Mutating a nanobody against a copper-binding protein

The target was a copper-binding protein from Methylococcales: MYKMMTVAFMALLAMGTAQATEHHSGHGGGAMGGGGGGGACMKPKLAKFFPENMATAAPESEISFVVININHPDQIEVTIKGIEVEAQAEFKDPFYLVKAKLPASLRNTVARINVKVNAKSPHCENTAGWLVKISE

The starting nanobody, numbered sequentially along its chain, was: EVQLVESGGGLVQAGGSLRLSCAASGFTVGDDFMGWYRQAPGKQRVVVASITDIDFTQYANSVKGRFTISRDNAKNTVYLQMNSLKPEDTAVYYCARFVYIRGTFSRSWGQGTQVTVSS

Predicted structure:
């Protein structure tokens, strides 16, 4: 299976692809390529969360993040303190830049931003979350 | 000042190999997402490979299994190993730094290096 086993190179790394045993403390050598035949998948990666965790944000201000390894932006769901919000995804090849607005109802509170990337198979899904402090 | 300087391009016969280098200055390549793009004559510049700050890599379908992106943080350099080259791989290859600041995403480019694959 040509899955670039994009397990991170976290120590002394030298990798090709094969089923090499030199993957170790987690994350040998590289990402898997994208054929969907029969259930192989690359999990989406979420990164570059803005504002940073526990940062202060104004009410109704914008949050953003980057999504990697998705085929359709419709896979992305964003909730903020339990409230579903509309997310705008723009393809910034090879990544999606995703933006959403903090709900007007959230003020003087700490809100958890939750992102779910849906997939047909649960092992191909991913989630991430972070906190923002919403000012008056 | 941020600079990206590509090298290692040239003329090669189909089936051959080249290794491109991107020497960076003004920032640390290990802290950013980096990539290789290519632009064939009359076509748009398109991504070939990318690598994140945690070594997560992506490849265009047309180069999977033939090209490998990597970096050497000690030399502040990103590489593209290109094997089994085809005439369709002929293009100017550009190193890119992905700049993400305050919700704004942009790219910084090098000058490019020509790769020509003869049939």

All structures, and all verdicts on whether binding rose, fell or held steady, were computed rather than measured.

The first trial, F56W/F105I/R107Y, was expected to reduce affinity. In the starting binder, F56 in CDR2 lay against target M42, I68 and N69. In CDR3, F105 rested on target K92 and F95, and R107 hydrogen-bonded to the backbone of target D93. The variant could not be placed reliably on the target, and with all three contact residues changed together, no one mutation could be blamed.

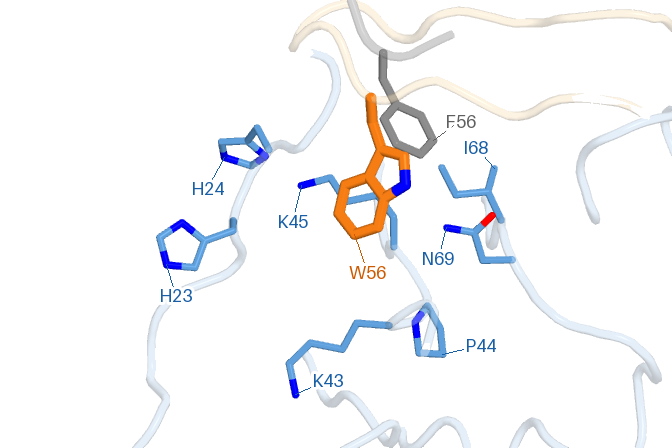
Binder F56W is shown with target residues including K45, I68 and N69, the old side chain in gray, the new in orange and the target in blue. Throughout, dashed lines are the polar contacts of just the one model drawn; only those that persist from model to model count as bonds in the text.

Next came S50M/R102V, which was predicted to be damaging. Binder S50 in CDR2 had only grazed target P94 and F95, while R102 in CDR3 had leaned on target F50. Methionine may have crowded a spot that suited a small serine, but there was no trustworthy model of the complex to check that against.

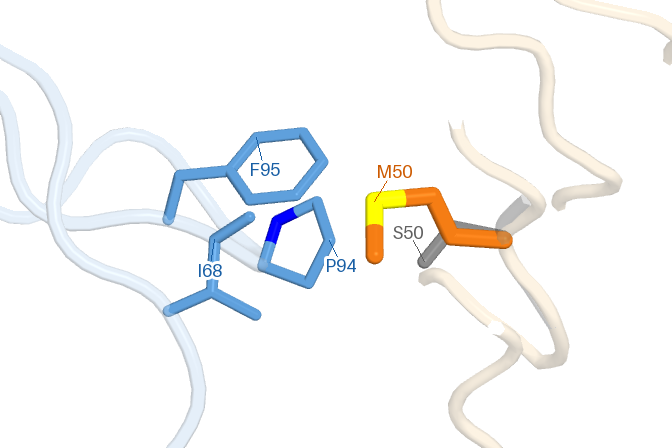
Binder S50M, laid onto the earlier pose, appears beside target I68, P94 and F95.

The CDR2 pair I54K/D55L was predicted to be tolerated, with no clear gain. Binder I54 had just brushed target K45, and neither K54 nor either residue at position 55 kept a steady contact. The binder shifted, and its Q58 gained a hydrogen bond to target N69. These positions probably lay too far out for the changes in charge to matter much. The starting design remained the running best.

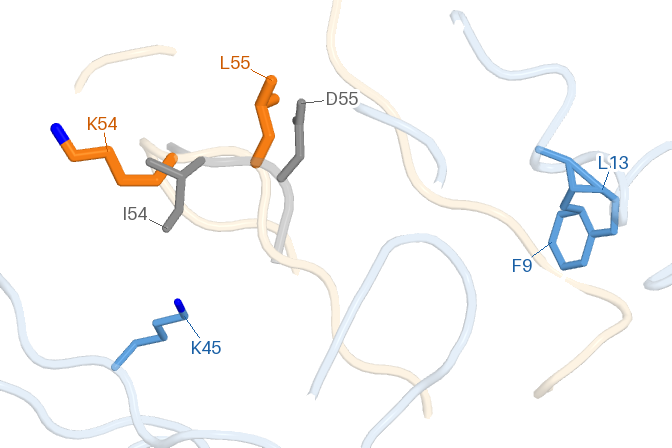
Binder I54K/D55L is drawn with target F9, L13 and K45.

The trial of D31W/F33M/F56Y was expected to hurt. In the binder's CDR1, D31 had lightly touched target K48, and F33 had sat against target K48, I68 and F95. Binder F56, the partner of target M42, I68 and N69, now carried a hydroxyl. No dependable pose emerged, so the lost ring at 33, the added bulk at 31 and the new polarity at 56 all remained possible causes.

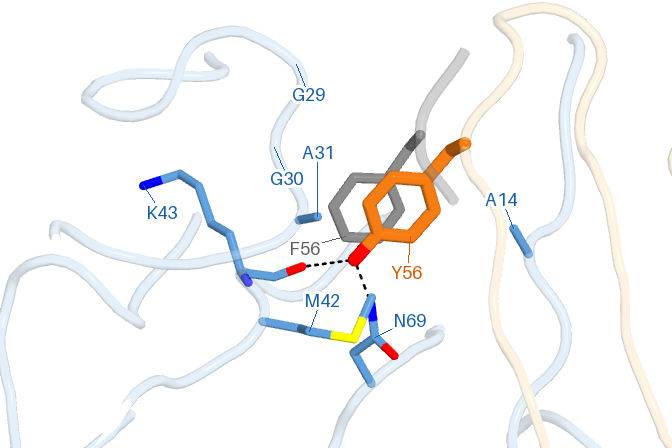
Binder F56Y is shown with target residues including M42, K43 and N69.

Affinity was also expected to fall with F56Q/T57R/Y100Q. Binder Y100 in CDR3 had packed against target K48 and V66, with hydrogen bonds to the K48 backbone and to S64, whereas binder T57 had no lasting contact. Trading the rings at 56 and 100 for flexible, polar glutamines plausibly removed useful nonpolar surface, although the variant's placement was too uncertain to show it.

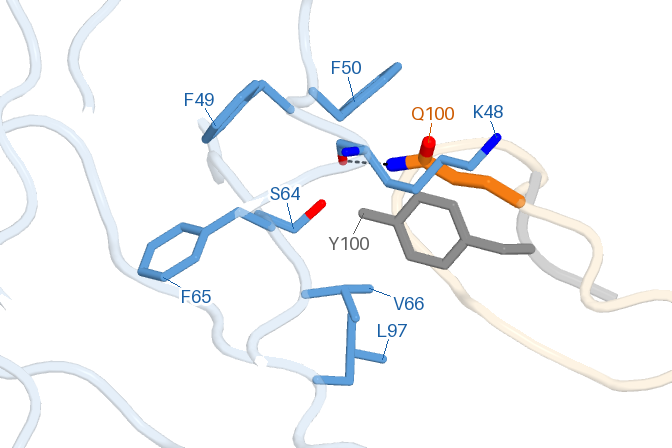
Binder Y100Q appears among target residues including K48, F50, S64 and V66.

Y100F/R102G, both in CDR3, was expected to enhance affinity greatly. Without the hydroxyl, binder F100 lost the tyrosine's hydrogen bonds but stayed against target K48 and V66 and also reached F95. Glycine at 102 gave up most of the contact with target F50. The pose shifted, and the backbone of binder G103 formed a hydrogen bond to target K99. A nonpolar ring and a more flexible loop may have let CDR3 settle better, though their contributions could not be separated. This became the running best.

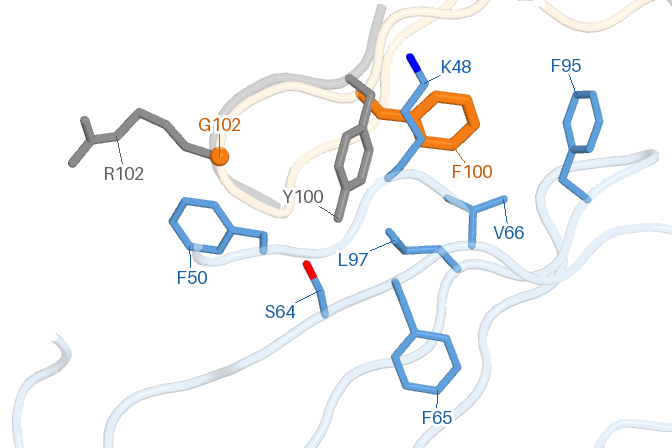
Binder Y100F/R102G is drawn with target residues including K48, F50, V66 and F95.

On that design, Y59I/F100Y was predicted to be very damaging. Binder position 59 in CDR2 went from no steady contact to a faint touch on target M32. In a shifted pose, the restored Y100 recovered its hydrogen bonds to target S64 and the K48 backbone, but exchanged packing on V66 and F95 for F50. The hydrogen bonds may not have repaid the lost packing, though removing Y59 could also have been costly.

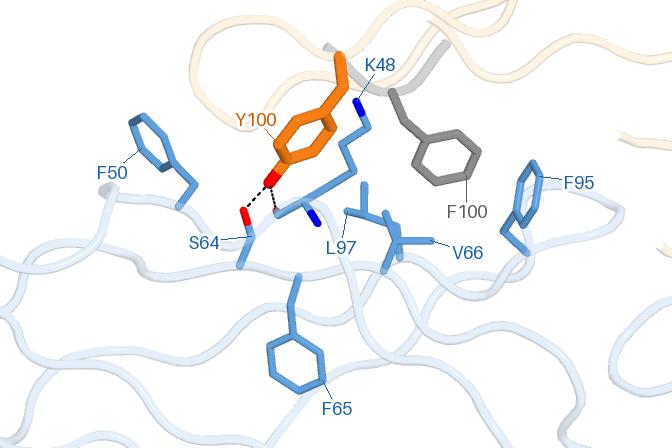
Binder F100Y is shown with target residues including K48, S64, V66 and F95.

The single mutation G102I was expected to reduce affinity. The isoleucine packed against target F50, which glycine had hardly reached. As the binder moved, its F105 gained contact with target F95, while its F56 lost target N69. Filling the space beside F50 apparently cost more in overall fit or loop freedom than it returned, and glycine stayed.

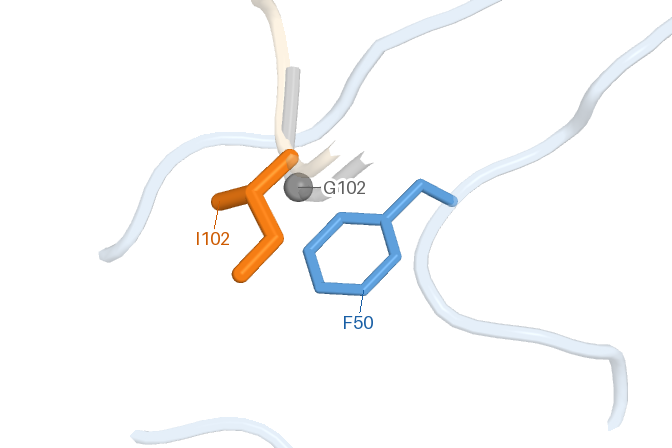
Binder G102I appears beside target F50, with the old binder laid onto the new pose.

One residue along, G103T was predicted to be advantageous. Glycine had offered only its backbone hydrogen bond to target K99. Threonine kept that bond, added one to target E62, and nestled against F50, E62, S64 and K99. Its methyl and hydroxyl groups seemed well matched to this partly aromatic, partly polar patch. In the adjusted pose, binder I54 met target K45, binder Q58 hydrogen-bonded to target N69 and binder F105 met target F95, while binder F33 left target I68 and F95. T103 joined the running best.

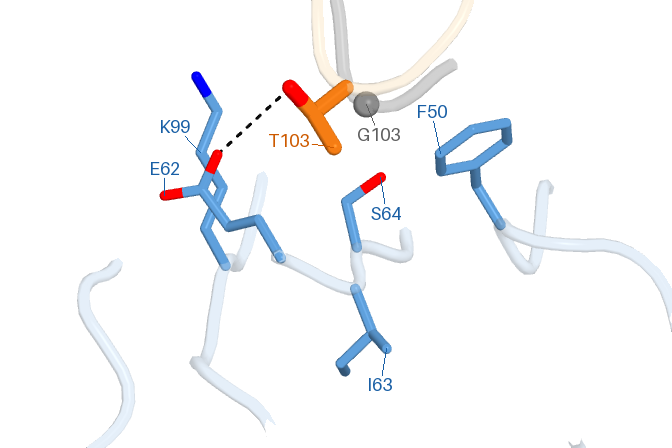
Binder G103T is drawn with target F50, E62, I63, S64 and K99, with the old binder laid onto the new pose.

D32Y/R107K followed and was expected to hurt. Binder position 32 in CDR1 made no steady contact before or after. R107 had hydrogen-bonded to the backbone of target D93, but lysine merely skimmed that residue. Although binder F33 regained target F95 as the pose changed, losing the bond made by arginine was the likeliest explanation. The pair was not kept.

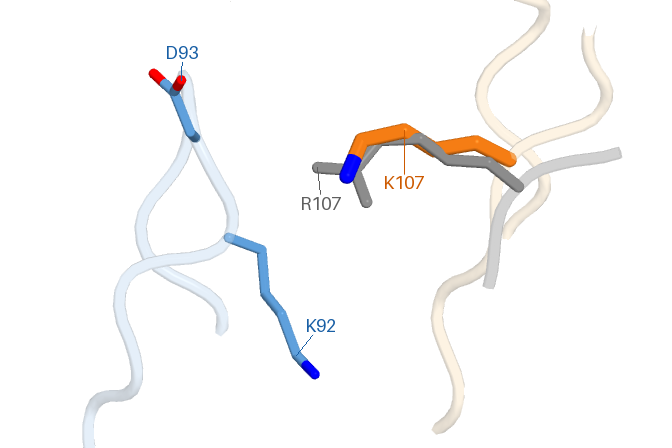
Binder R107K is shown beside target K92 and D93.

With T57L/F98D, the change was expected to help. Binder L57 in CDR2 made a glancing contact with target A31, where threonine had held none. In CDR3, F98 had covered target P94 and F95, and D98 retained only F95. The binder repositioned so that its D53 formed a salt bridge with target K48, its Q58 reached target P94 and its F33 traded target A47 for F95, while its I54 loosened from target K45. The benefit may have come from this rearrangement more than from either new side chain's own contacts. Both mutations were carried forward.

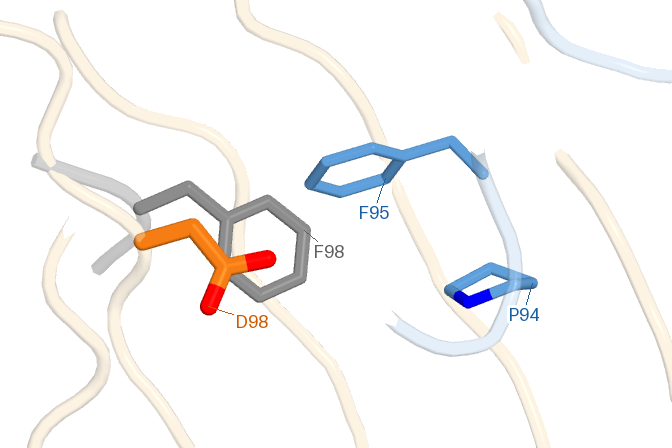
Binder F98D appears with target P94 and F95.

D32Y/I54T/V99A was expected to enhance affinity further, and it became the running best. Binder positions 32 and 99 had no stable contact in either form, and T54 touched target K45 as lightly as isoleucine had. Framework residue V47 gained a backbone hydrogen bond to target D93, but contacts at the mutated sites did not explain the result. Since D32Y had also accompanied R107K, its presence here added to the suspicion that lysine had caused that earlier loss.

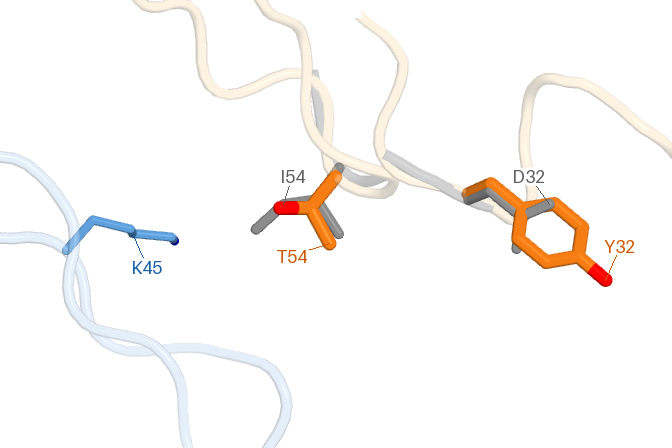
Binder D32Y/I54T is drawn with target K45, with the old binder laid onto the new pose.

T103N/R107M was expected to reduce affinity sharply. It replaced both the binder threonine fitted against target F50, E62, S64 and K99 and the arginine bonded to the target D93 backbone. Asparagine lacks threonine's methyl group, and methionine's side chain cannot donate a hydrogen bond. Either could have mattered, but no convincing pose was found.

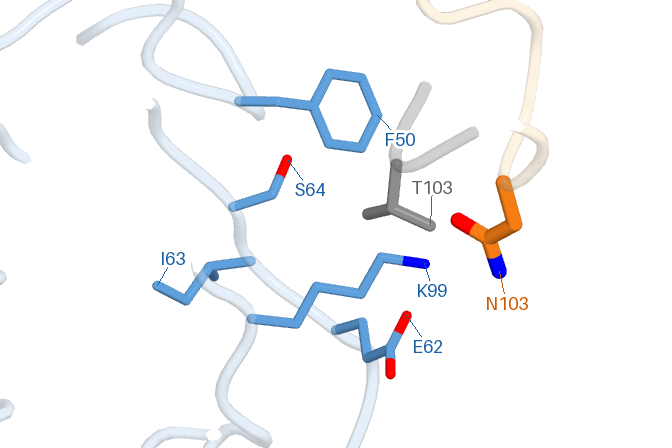
Binder T103N, laid onto the earlier pose, is shown with target F50, E62, I63, S64 and K99.

Severe damage was predicted for F100E/G102L. Binder F100 had lain against target K48, V66 and F95, and G102 had just skirted target F50 and S64. The variant's binding arrangement was unresolved. Presumably a carboxylate suited the largely nonpolar site poorly despite the nearby lysine, and leucine may have constrained the loop.

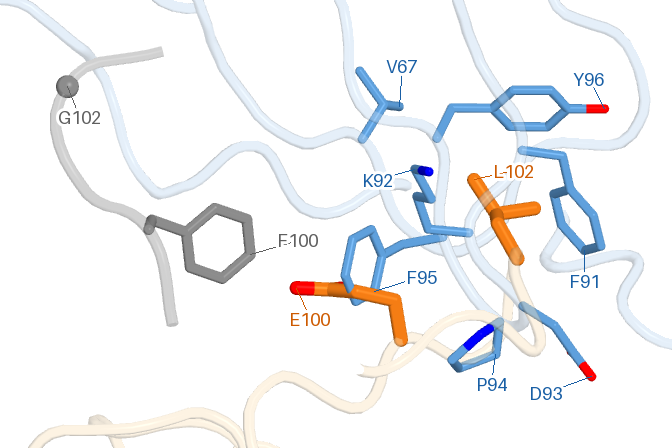
Binder F100E/G102L, laid onto the earlier pose, appears with target residues including K92, D93, P94 and F95.

F100Y/G102R restored two starting residues and was expected to hurt. This time binder Y100 made no hydrogen bonds, and it packed against target K48, V66 and L97, leaving F95. Binder R102 lay on target F50 and made a backbone hydrogen bond to S64. In the altered pose, however, binder D98 and F105 also lost target F95, and binder V47 lost its bond to target D93. Those losses appeared to outweigh the local gains.

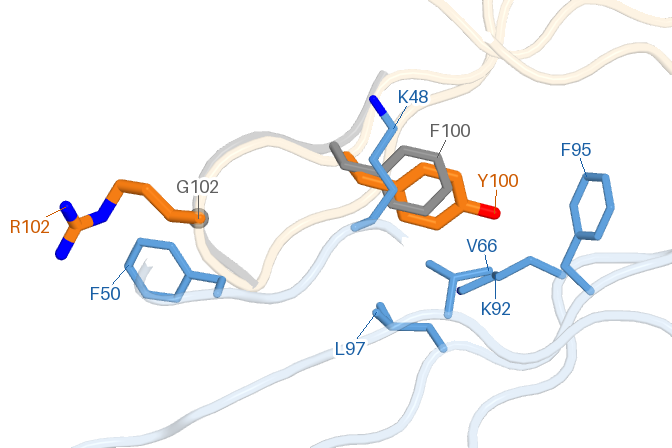
Binder F100Y/G102R is drawn with target residues including K48, F50, V66 and F95, with the old binder laid onto the new pose.

D53Q/G102W was predicted to be highly damaging. Glutamine removed the charge through which binder D53 in CDR2 had paired with target K48, and tryptophan put the largest side chain where glycine had none. Both were plausible causes, and the modelled complex was too uncertain to distinguish them.

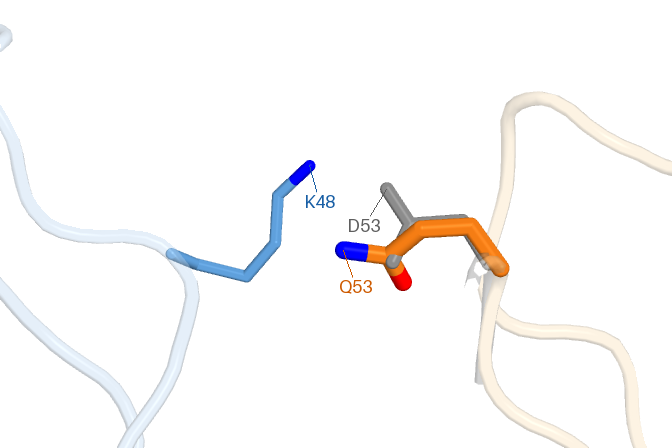
Binder D53Q, laid onto the earlier pose, is shown beside target K48.

The overall best design therefore carried D32Y/I54T/T57L/F98D/V99A/Y100F/R102G/G103T. Its interface was modelled with confidence, and it was predicted to bind far better than the starting nanobody.

Its sequence was: EVQLVESGGGLVQAGGSLRLSCAASGFTVGDYFMGWYRQAPGKQRVVVASITDTDFLQYANSVKGRFTISRDNAKNTVYLQMNSLKPEDTAVYYCARDAFIGTTFSRSWGQGTQVTVSS

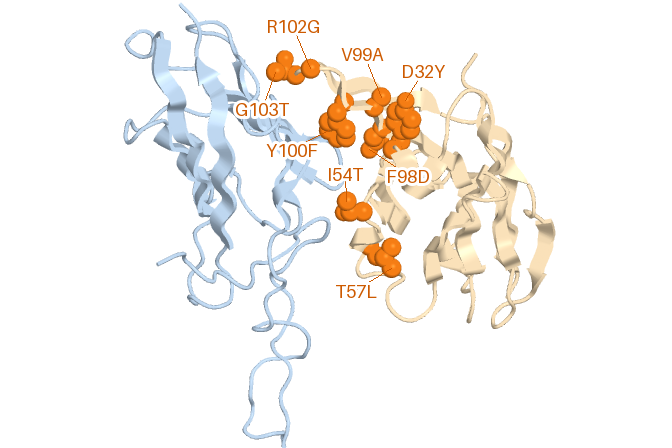
The whole final complex is shown with the target in pale blue, the binder in pale orange and the side chains that differ from the start as orange spheres.

Taken together, the predictions favored a binder that laid aromatic rings across the target's strands. Binder F33, F100 and F105 gathered around target F95, with F100 also covering K48 and V66, while binder F56 lay against target K45, I68 and N69. In CDR3, the clearest evidence came from single mutations, which favored glycine over isoleucine at 102 and a small, hydrogen-bonding threonine at 103, facing target E62 and K99. The favored design also had an acidic residue at 53 for target K48, Q58 against target I68 and P94, and hydrogen bonds to target D93 from Y37, the V47 backbone and R107. Position 98 did not need a ring, and 54 accepted varied side chains.

The predictions argued against bulky residues at 102, a hydroxyl or a polar or charged replacement for the ring at 100, and giving up F56, D53 or R107, although most of those warnings came from combined mutations. They also favored judging the whole interface, since a new contact at the mutated site could come with losses elsewhere.